Q: The target is an ImmA/IrrE family metallo-endopeptidase from Holophagaceae, and the sequence shown may be just one domain of it. The binder is a 79-residue miniprotein. Where on the target does it sit, and what is known about the starting design?
Target sequence: MQNPDWFGNSYPDFHTMLGLAEENRIGVGFADVPFGLYYPNIMGVRVIVIPNGVSPLMRIWALAHELGHAFQHSGAKGSLSYRKEEVQASRWAAQALIPIQRICMYQNASIDAFIGALSAHYEDIPFEDCPARDLAASIAKYRLSALAQEVA
Starting binder sequence: MKEVILRLGQSLIFKLSSVARFLYEKTGDVRLFEFDDEKKSVIVTVELEDPDVDPEELKKEILKRLGASDGDVEFEVRE

Predicted starting complex, target first:
């Protein structure tokens, strides 16, 4: 696994995540798709496709999640269940997006505190925006799951 | 509103992130991304909402970021 020096220790922006893809020879494209897509081999290249027309939080999450696939699933396909591969990718993405210092401060906090952590850096999430709040809650859940493994 | 269409050959596909970074910085929007398996290429379509963006200057900057010469990328501008 080729995690960058900042991994788990800072808040990367979208530009930084694109740079990580470039450094690892992963192509990133954009299209009118409903969610991020990962192609492990397009003409010998790993390629990620990011949806157009989504919120800034969804956009960086999509990129981070598909990078999680690229970095953790370069081995034999089909040896793990689809569900396990998705969880691994989501945990990697949550580790990339939420620094360990921040999540430790919110370990026993309410969901609103986790949403606040994400909003402070990635996107101001209005209380009324349930889909964005649901995404933020999911990211926080994966980050806590990753923290439990890190300290065990 | 102008469209810029790029066709990147197989040797340049891993540099899509570099093109995406530049286009995100310049326009904030990349509209379409297609694989052409027959020609072994990727087609990128960008809508230029800013009329002050010169497509020829955009082309030059993309080629520079790709480390590519003019003949390595097919480049088209549409109205």
């Amino acid at each position: 696994m080729q995690n960058p020096d900042w991994f788990g220790n800072s808040y990367p922006d979208f530009h930084t995540m694109l740079g990580l893809a470039e450094e690892n020879r992963i192509g990133v494209g954009f299209a009118d798709v409903p969610f991020g897509l990962y192609y492990p081999n397009i003409m010998g290249v790993r390629v990620i496709v990011i949806p157009n027309g989504v919120s800034p939080l969804m956009r960086i999450w999509a990129l981070a999640h598909e990078l999680g696939h690229a970095f953790q699933h370069s081995g034999a396909k089909g040896s793990l269940s689809y569900r396990k591969e998705e969880v691994q990718a989501s945990r990697w993405a949550a580790q990339a997006l939420i620094p360990i210092q921040r999540i430790c401060m919110y370990q026993n906090a309410s969901i609103d505190a986790f949403i606040g952590a994400l909003s402070a850096h990635y996107e101001d999430i209005p209380f009324e925006d349930c889909p964005a709040r649901d995404l933020a809650a999911s990211i926080a859940k994966y980050r806590l799951s990753a923290l439990a493994q890190e300290v065990a | 509103m102008k469209e810029v269409i790029l066709r990147l050959g197989q040797s340049l596909i891993f540099k899509l992130s570099s093109v995406a970074r530049f286009l995100y910085e310049k326009t904030g929007d990349v509209r379409l991304f297609e694989f052409d398996d027959e020609k072994k290429s990727v087609i990128v379509t960008v809508e230029l909402e800013d009329p002050d963006v010169d497509p020829e200057e955009l082309k030059k900057e993309i080629l520079k970021r790709l480390g590519a010469s003019d003949g390595d990328v097919e480049f088209e501008v549409r109205e």

A: The site combines helices, strands and loops. Its helices offer Phe14, His15, Leu18, Ala21, Glu22 and Arg59. Its strands add Gly27 to Ala31, Tyr39, Val47, Val49 and Pro51, and its loops add Arg25, Ile26, Asp32, Ile42, Met43, Val45, Asn52 and Gly53. Much of this is greasy, with a few charges around it. No laboratory measurement stands behind what follows: structures and binding effects alike are computed predictions. The starting binder has no reliably modelled placement, so its contacts are unknown.

Q: The first variant is R21D + F33L, in helix 1 and strand 2 of the binder. What happens?

A: What the old Arg21 and Phe33 touch can't be said, for want of a trustworthy starting pose. The pair is expected to help, and it becomes the current lead. Binder Asp21 now hydrogen-bonds to the target's His15 and rests on Leu18, while binder Leu33 sits against Gly29 and Val49. An acid beside a histidine is a plausible gain, but the two mutations aren't separated.

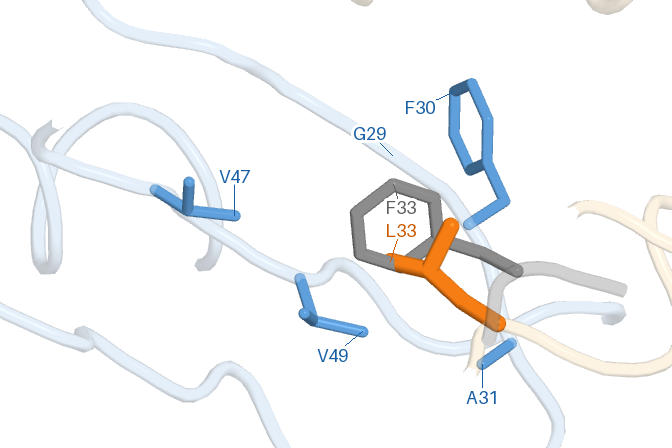
F33L, with the old side chain in gray, the new one in orange and the target's Gly29, Phe30, Ala31, Val47 and Val49 in blue. These views use one predicted model apiece and draw its polar contacts as dashes; the text follows the consensus of the predictions, so the two can differ.

Q: Next, three mutations in helix 1: Q10F + F14M + S17D. What do the old residues do?

A: Binder Gln10 lies on the target's Met43 and hydrogen-bonds to its backbone. Phe14 covers Arg25. Ser17 touches Glu22 and Val28, and its side chain hydrogen-bonds to the backbone of Ile26 and Val28. The variant is expected to hurt badly, so the lead stands. Its pose is unreliable, which leaves the new contacts unknown. One possible factor is Asp17, which would put a negative charge near the target's Glu22.

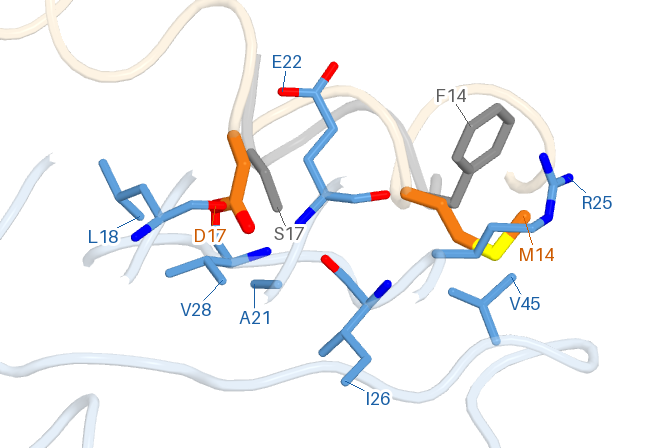
F14M and S17D, laid onto the earlier design's pose, near the target's Leu18, Ala21, Glu22, Arg25, Ile26, Val28 and Val45.

Q: What about F14Y + A20T + R31E on that same lead?

A: Binder Phe14 covers the target's Arg25, Ala20 touches Phe30, and Arg31 only grazes Ala31, Asp32 and Asn52. Together the mutations are expected to help a great deal, and this is the new lead. Tyr14 keeps Arg25 and adds Val45. Thr20 keeps Phe30, reaches Val28 and hydrogen-bonds to its backbone. Glu31 lies on Phe30, and its own backbone hydrogen-bonds to Asn52. Elsewhere, binder Asp29 gains a salt bridge with Arg59. The added polar groups may explain the gain, though no single mutation can claim it.

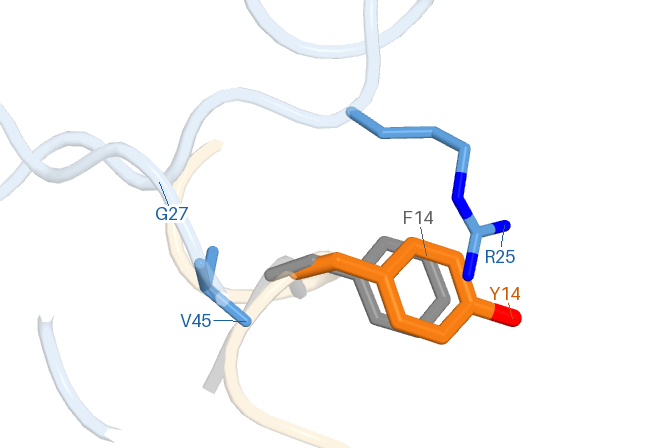
F14Y beside the target's Arg25, Gly27 and Val45.

Q: T20V + D21T + L32W changes two helix positions and one strand position. How does it fare?

A: Thr20 holds the backbone of the target's Val28, Asp21 hydrogen-bonds to His15, and Leu32 rests on Ala31 and Asp32. The variant is expected to hurt badly and is dropped. Val20 keeps only Phe30, Thr21 just brushes His15 and Leu18, and Trp32 keeps Asp32 but not Ala31. Losing two side-chain hydrogen bonds is a likely part of the cost.

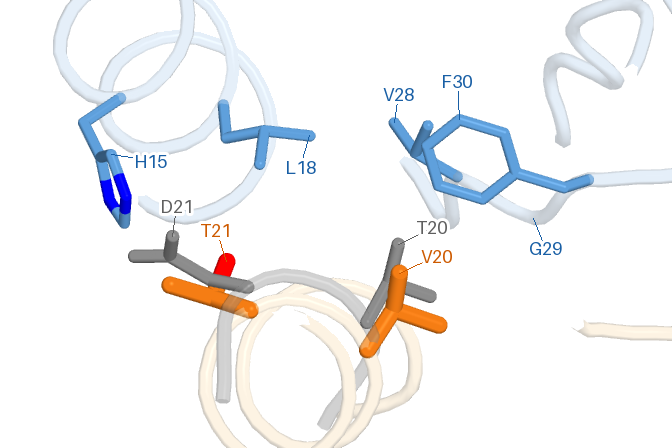
T20V and D21T near the target's His15, Leu18, Val28, Gly29 and Phe30.

Q: Now a single mutation in strand 2, F35L. What is at stake there?

A: Binder Phe35 fits against the target's Tyr39, Ile42 and Val47, a greasy patch. Trimming it to leucine is expected to hurt badly, and the lead is unchanged. The model no longer gives a dependable pose. Leucine is still greasy, so the loss probably reflects the missing size and flat ring of phenylalanine.

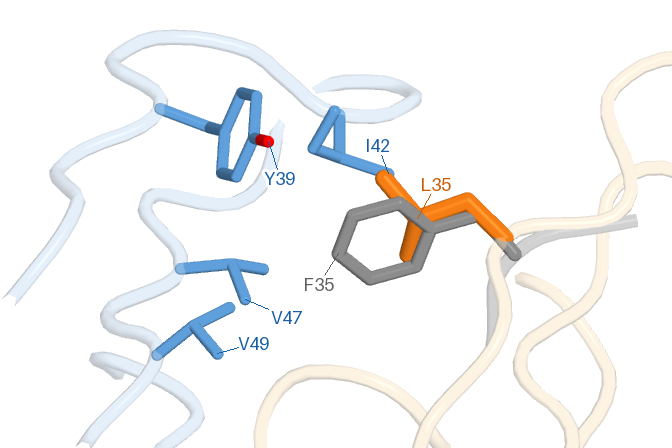
F35L against the target's Tyr39, Ile42, Val47 and Val49.

Q: And Q10R + L33F + F35Y?

A: Gln10 rests on the target's Met43 and bonds to its backbone. Leu33 lies on Gly29 and pairs backbone to backbone with Phe30, and Phe35 fills its greasy patch. This variant, too, is expected to hurt badly, and it isn't kept. With no dependable pose, the new contacts can't be read. A hydroxyl placed among greasy residues by Tyr35 may contribute, but the blame can't be divided here.

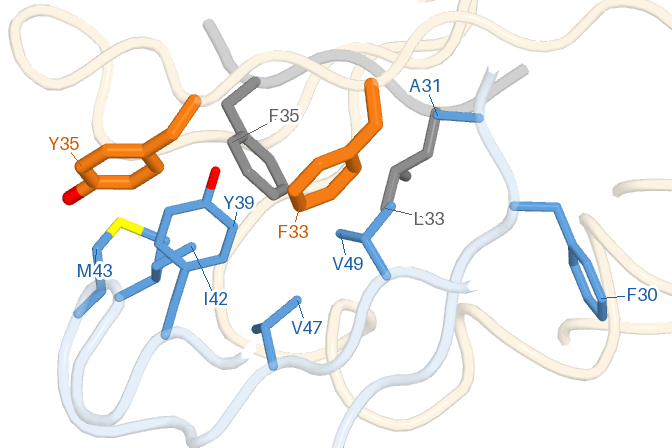
L33F and F35Y near the target's Phe30, Ala31, Tyr39, Ile42, Met43, Val47 and Val49.

Q: S18R + D29N alters the charges at two places. Does that matter?

A: Binder Ser18 only grazes the target's Glu22, while Asp29 forms a salt bridge with Arg59. The variant is expected to make about no difference, so the lead stays. Arg18 gains a salt bridge with Glu22, but Asn29 gives up the one with Arg59 and merely skims Asn52. One gain may be offsetting one loss.

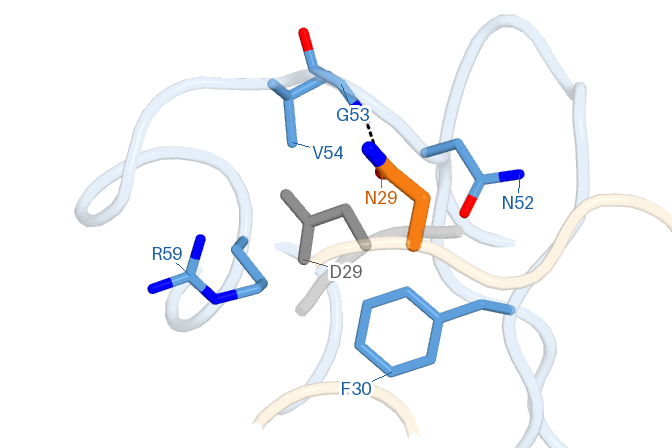
D29N near the target's Phe30, Asn52, Gly53, Val54 and Arg59.

Q: Y14W + L16F + Y24W makes three helix residues bulkier. What do they touch beforehand?

A: Tyr14 covers the target's Arg25 and Val45, and Leu16 sits on Gly27 and Val28. Tyr24 rests on Phe14, Phe30 and Arg59, and hydrogen-bonds to Arg59. The variant is expected to hurt badly and is set aside, again without a dependable pose. Crowding from the larger rings is a reasonable suspicion, though nothing shows which one matters.

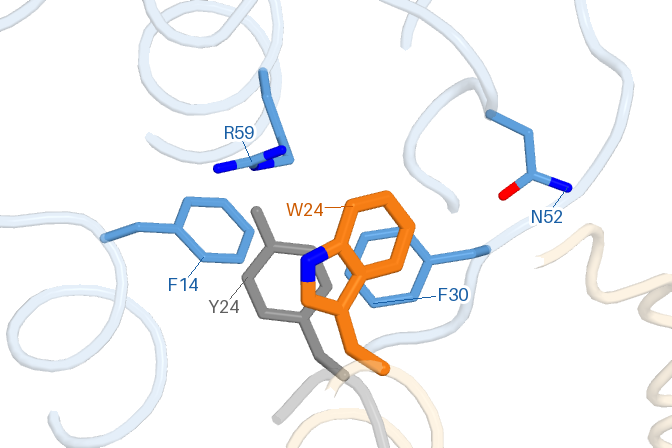
Y24W near the target's Phe14, Phe30, Asn52 and Arg59.

Q: Then T27L + D29Q + K40R. What does each position contribute?

A: Thr27 has no lasting contact with the target, Asp29 has its salt bridge with Arg59, and Lys40 lies along Met43. The variant is expected to help, and it becomes the current lead. Yet Leu27 still touches nothing steadily, Gln29 loses the salt bridge without a steady replacement, and Arg40 keeps Met43. The contacts don't explain this gain.

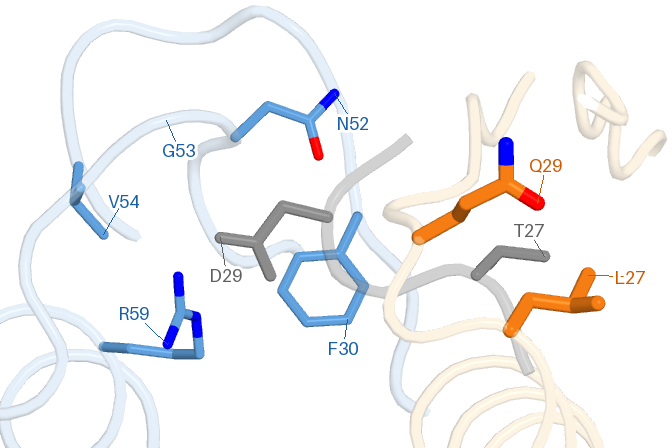
D29Q and T27L near the target's Phe30, Asn52, Gly53, Val54 and Arg59.

Q: On that lead, what does I13L + D21Y + F35L do?

A: Ile13 rests on the target's Met43 and Val45, Asp21 bonds to His15, and Phe35 fills the patch around Tyr39, Ile42 and Val47. The variant is expected to hurt badly, so it goes no further. Leu13 shifts to Ile42, Val45 and Val47. Tyr21 still lies on His15 and Leu18 but lacks the hydrogen bond, and Leu35 keeps only Ile42. The shrunken contact at 35 is a likely factor, since F35L also does badly alone.

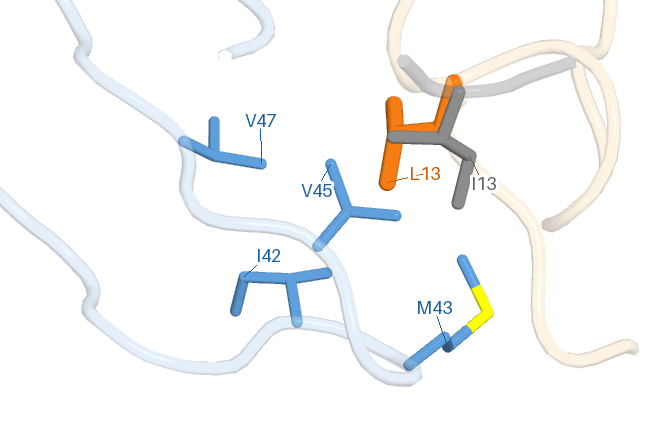
I13L near the target's Ile42, Met43, Val45 and Val47.

Q: L32Q swaps a greasy residue for a polar one. Is that tolerated?

A: Leu32 rests on the target's Ala31. The mutation is expected to change almost nothing, and the lead stays as it is. Gln32 keeps Ala31 and adds a side-chain hydrogen bond to the backbone of Asp32. That bond may make up for the less greasy side chain.

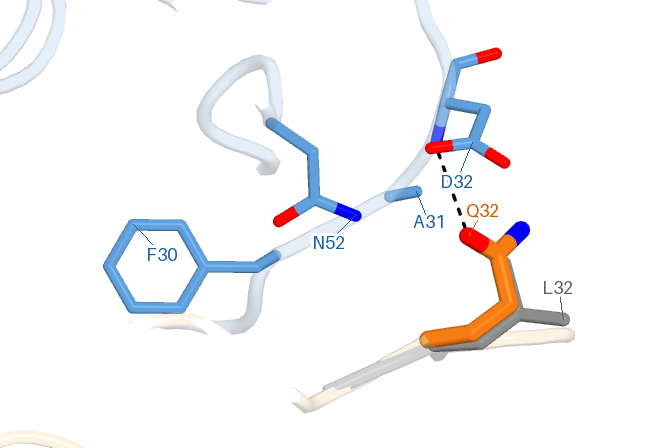
L32Q near the target's Phe30, Ala31, Asp32 and Asn52.

Q: How about F35M + D36P + V42A?

A: Phe35 holds the target's Tyr39, Ile42 and Val47, while Asp36 grazes Met43 and Val42 grazes Ile42. The variant is expected to hurt badly and is rejected, with no reliable pose to inspect. Proline lacks the backbone hydrogen that strands commonly use for pairing, so D36P may disturb the strand. Losing the ring at 35 could matter as well.

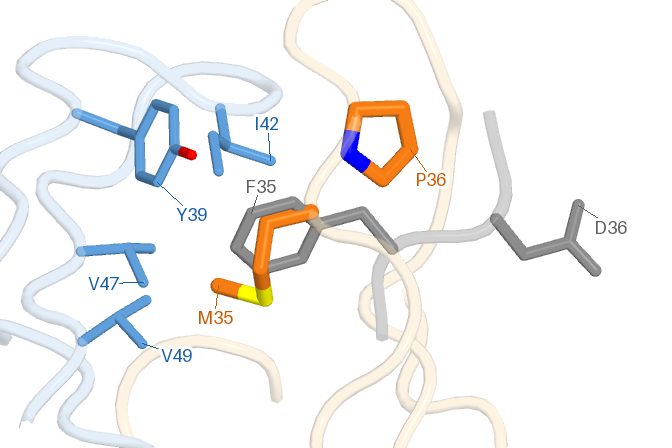
F35M and D36P near the target's Tyr39, Ile42, Val47 and Val49.

Q: And S17Y + D21E + L32Y?

A: Ser17 touches the target's Val28 and hydrogen-bonds to the backbone of Ile26, Asp21 bonds to His15, and Leu32 lies on Ala31. The variant is expected to hurt badly, leaving the lead in place. The pose is again unreliable. Tyr17 is far larger than serine and may not fit, but the three effects can't be told apart.

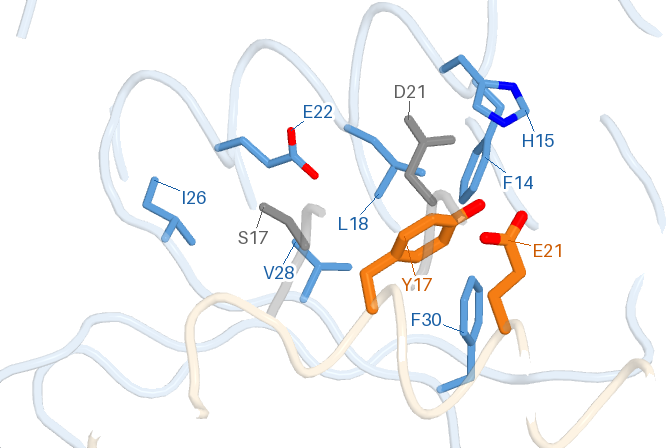
S17Y and D21E near the target's Phe14, His15, Leu18, Glu22, Ile26, Val28 and Phe30.

Q: F35Y alone keeps the ring and adds a hydroxyl. What follows?

A: Phe35 starts on the target's Tyr39, Ile42 and Val47. The mutation is expected to hurt badly, and the lead holds. Tyr35 touches Ile42 and Met43 but loses Tyr39 and Val47. The likely reason is that a polar hydroxyl suits this greasy patch poorly.

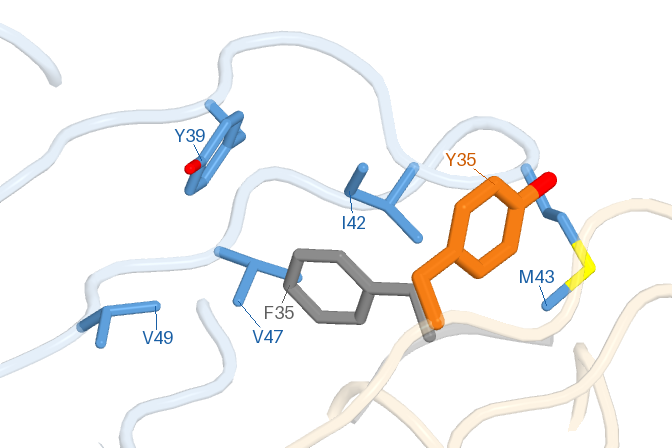
F35Y near the target's Tyr39, Ile42, Met43, Val47 and Val49.

Q: What about L32W + L33M + F35W, all in strand 2?

A: Leu32 rests on the target's Ala31, Leu33 sits on Gly29 and pairs with Phe30's backbone, and Phe35 fills its patch. The variant is expected to hurt, plainly though not drastically, and isn't adopted. Met33 keeps both of its contacts. Trp32 only skims its neighbours, and Trp35 exchanges Val47 for Val49. Tryptophan's bulk may fit less well at one or both positions.

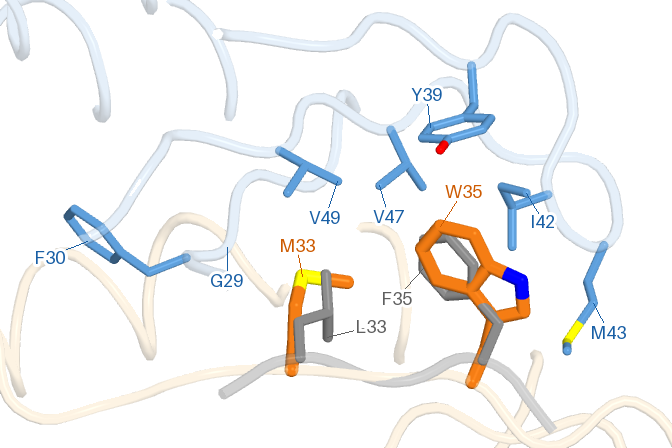
F35W and L33M near the target's Gly29, Phe30, Tyr39, Ile42, Met43, Val47 and Val49.

Q: S18R now comes by itself. What does it do on this lead?

A: Ser18 only grazes the target's Glu22. The mutation is expected to help, and the variant becomes the current lead. Arg18 lies along Glu22 and forms a salt bridge with it, a natural match of opposite charges.

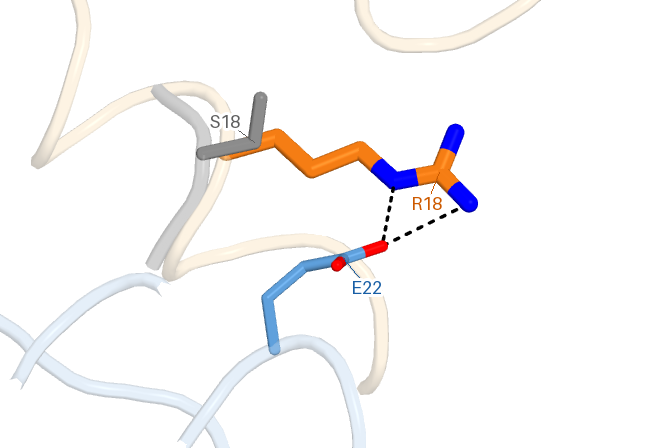
S18R beside the target's Glu22.

Q: And L32A + D37E on top of that?

A: Leu32 rests on the target's Ala31 and Asp32, and Asp37 grazes Met43. The variant is expected to hurt, so the lead is kept. Ala32 only brushes Phe30, and Glu37 has no lasting contact. Binder Gln29 also loses its hydrogen bonds to Asn52 and the backbone of Pro51. Alanine's small size probably costs contact at 32.

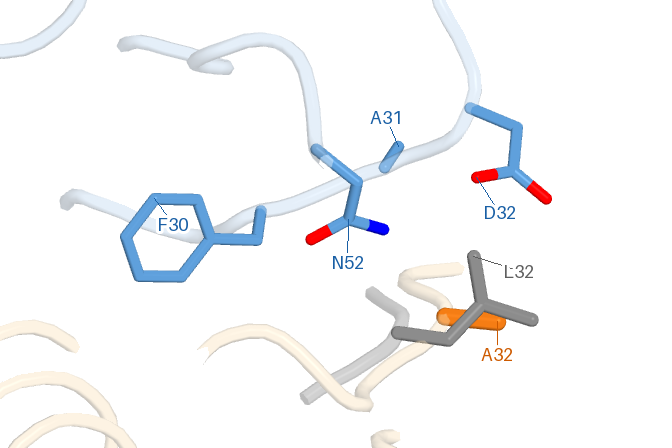
L32A near the target's Phe30, Ala31, Asp32 and Asn52.

Q: Which design is best overall, then?

A: The one carrying S18R, which is predicted to be far better than the start and has a confidently modelled interface.
Final binder sequence: MKEVILRLGQSLIYKLSRVTDFLYEKLGQVELLEFDDEKRSVIVTVELEDPDVDPEELKKEILKRLGASDGDVEFEVRE

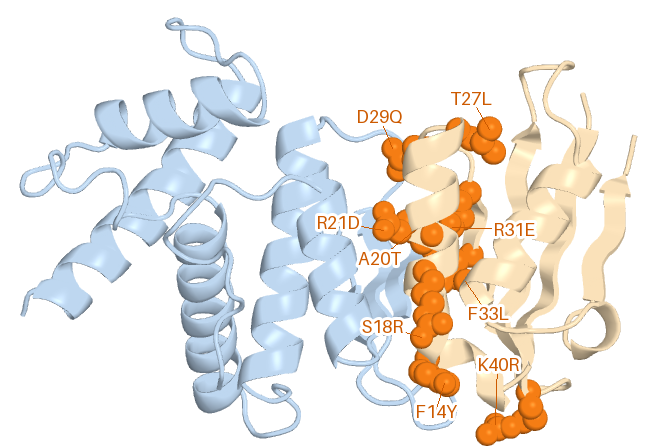
The whole final complex, with the target in pale blue, the binder in pale orange and the side chains that differ from the start as orange spheres.

Q: What does this target want from a binder?

A: The predictions favor phenylalanine at binder position 35, against the target's Tyr39, Ile42 and Val47. Leucine and tyrosine each do badly there alone, and methionine and tryptophan appear only in losing combinations.

At 18, they favor a positive charge facing Glu22. At 21, aspartate bonds to His15, and at 20, threonine reaches Val28's backbone; their replacements lose, but always in company. Position 14 seems to suit tyrosine over Arg25 and Val45, and Tyr24 bonds to Arg59. Gln10, Leu16 and Ser17 also look worth keeping, with less certainty, because their replacements were never tested singly.

In strand 2, Leu33 fits beside Gly29. Position 32 accepts leucine or glutamine, while alanine, tyrosine and tryptophan occur only in variants that lose. Gln29 ends up bonded to Asn52, Arg59 and Pro51's backbone, though its own share of the gain is unproven.

What to avoid is a smaller or more polar residue at 35. With more doubt, also avoid extra bulk along helix 1, a negative charge at 17 and proline in strand 2.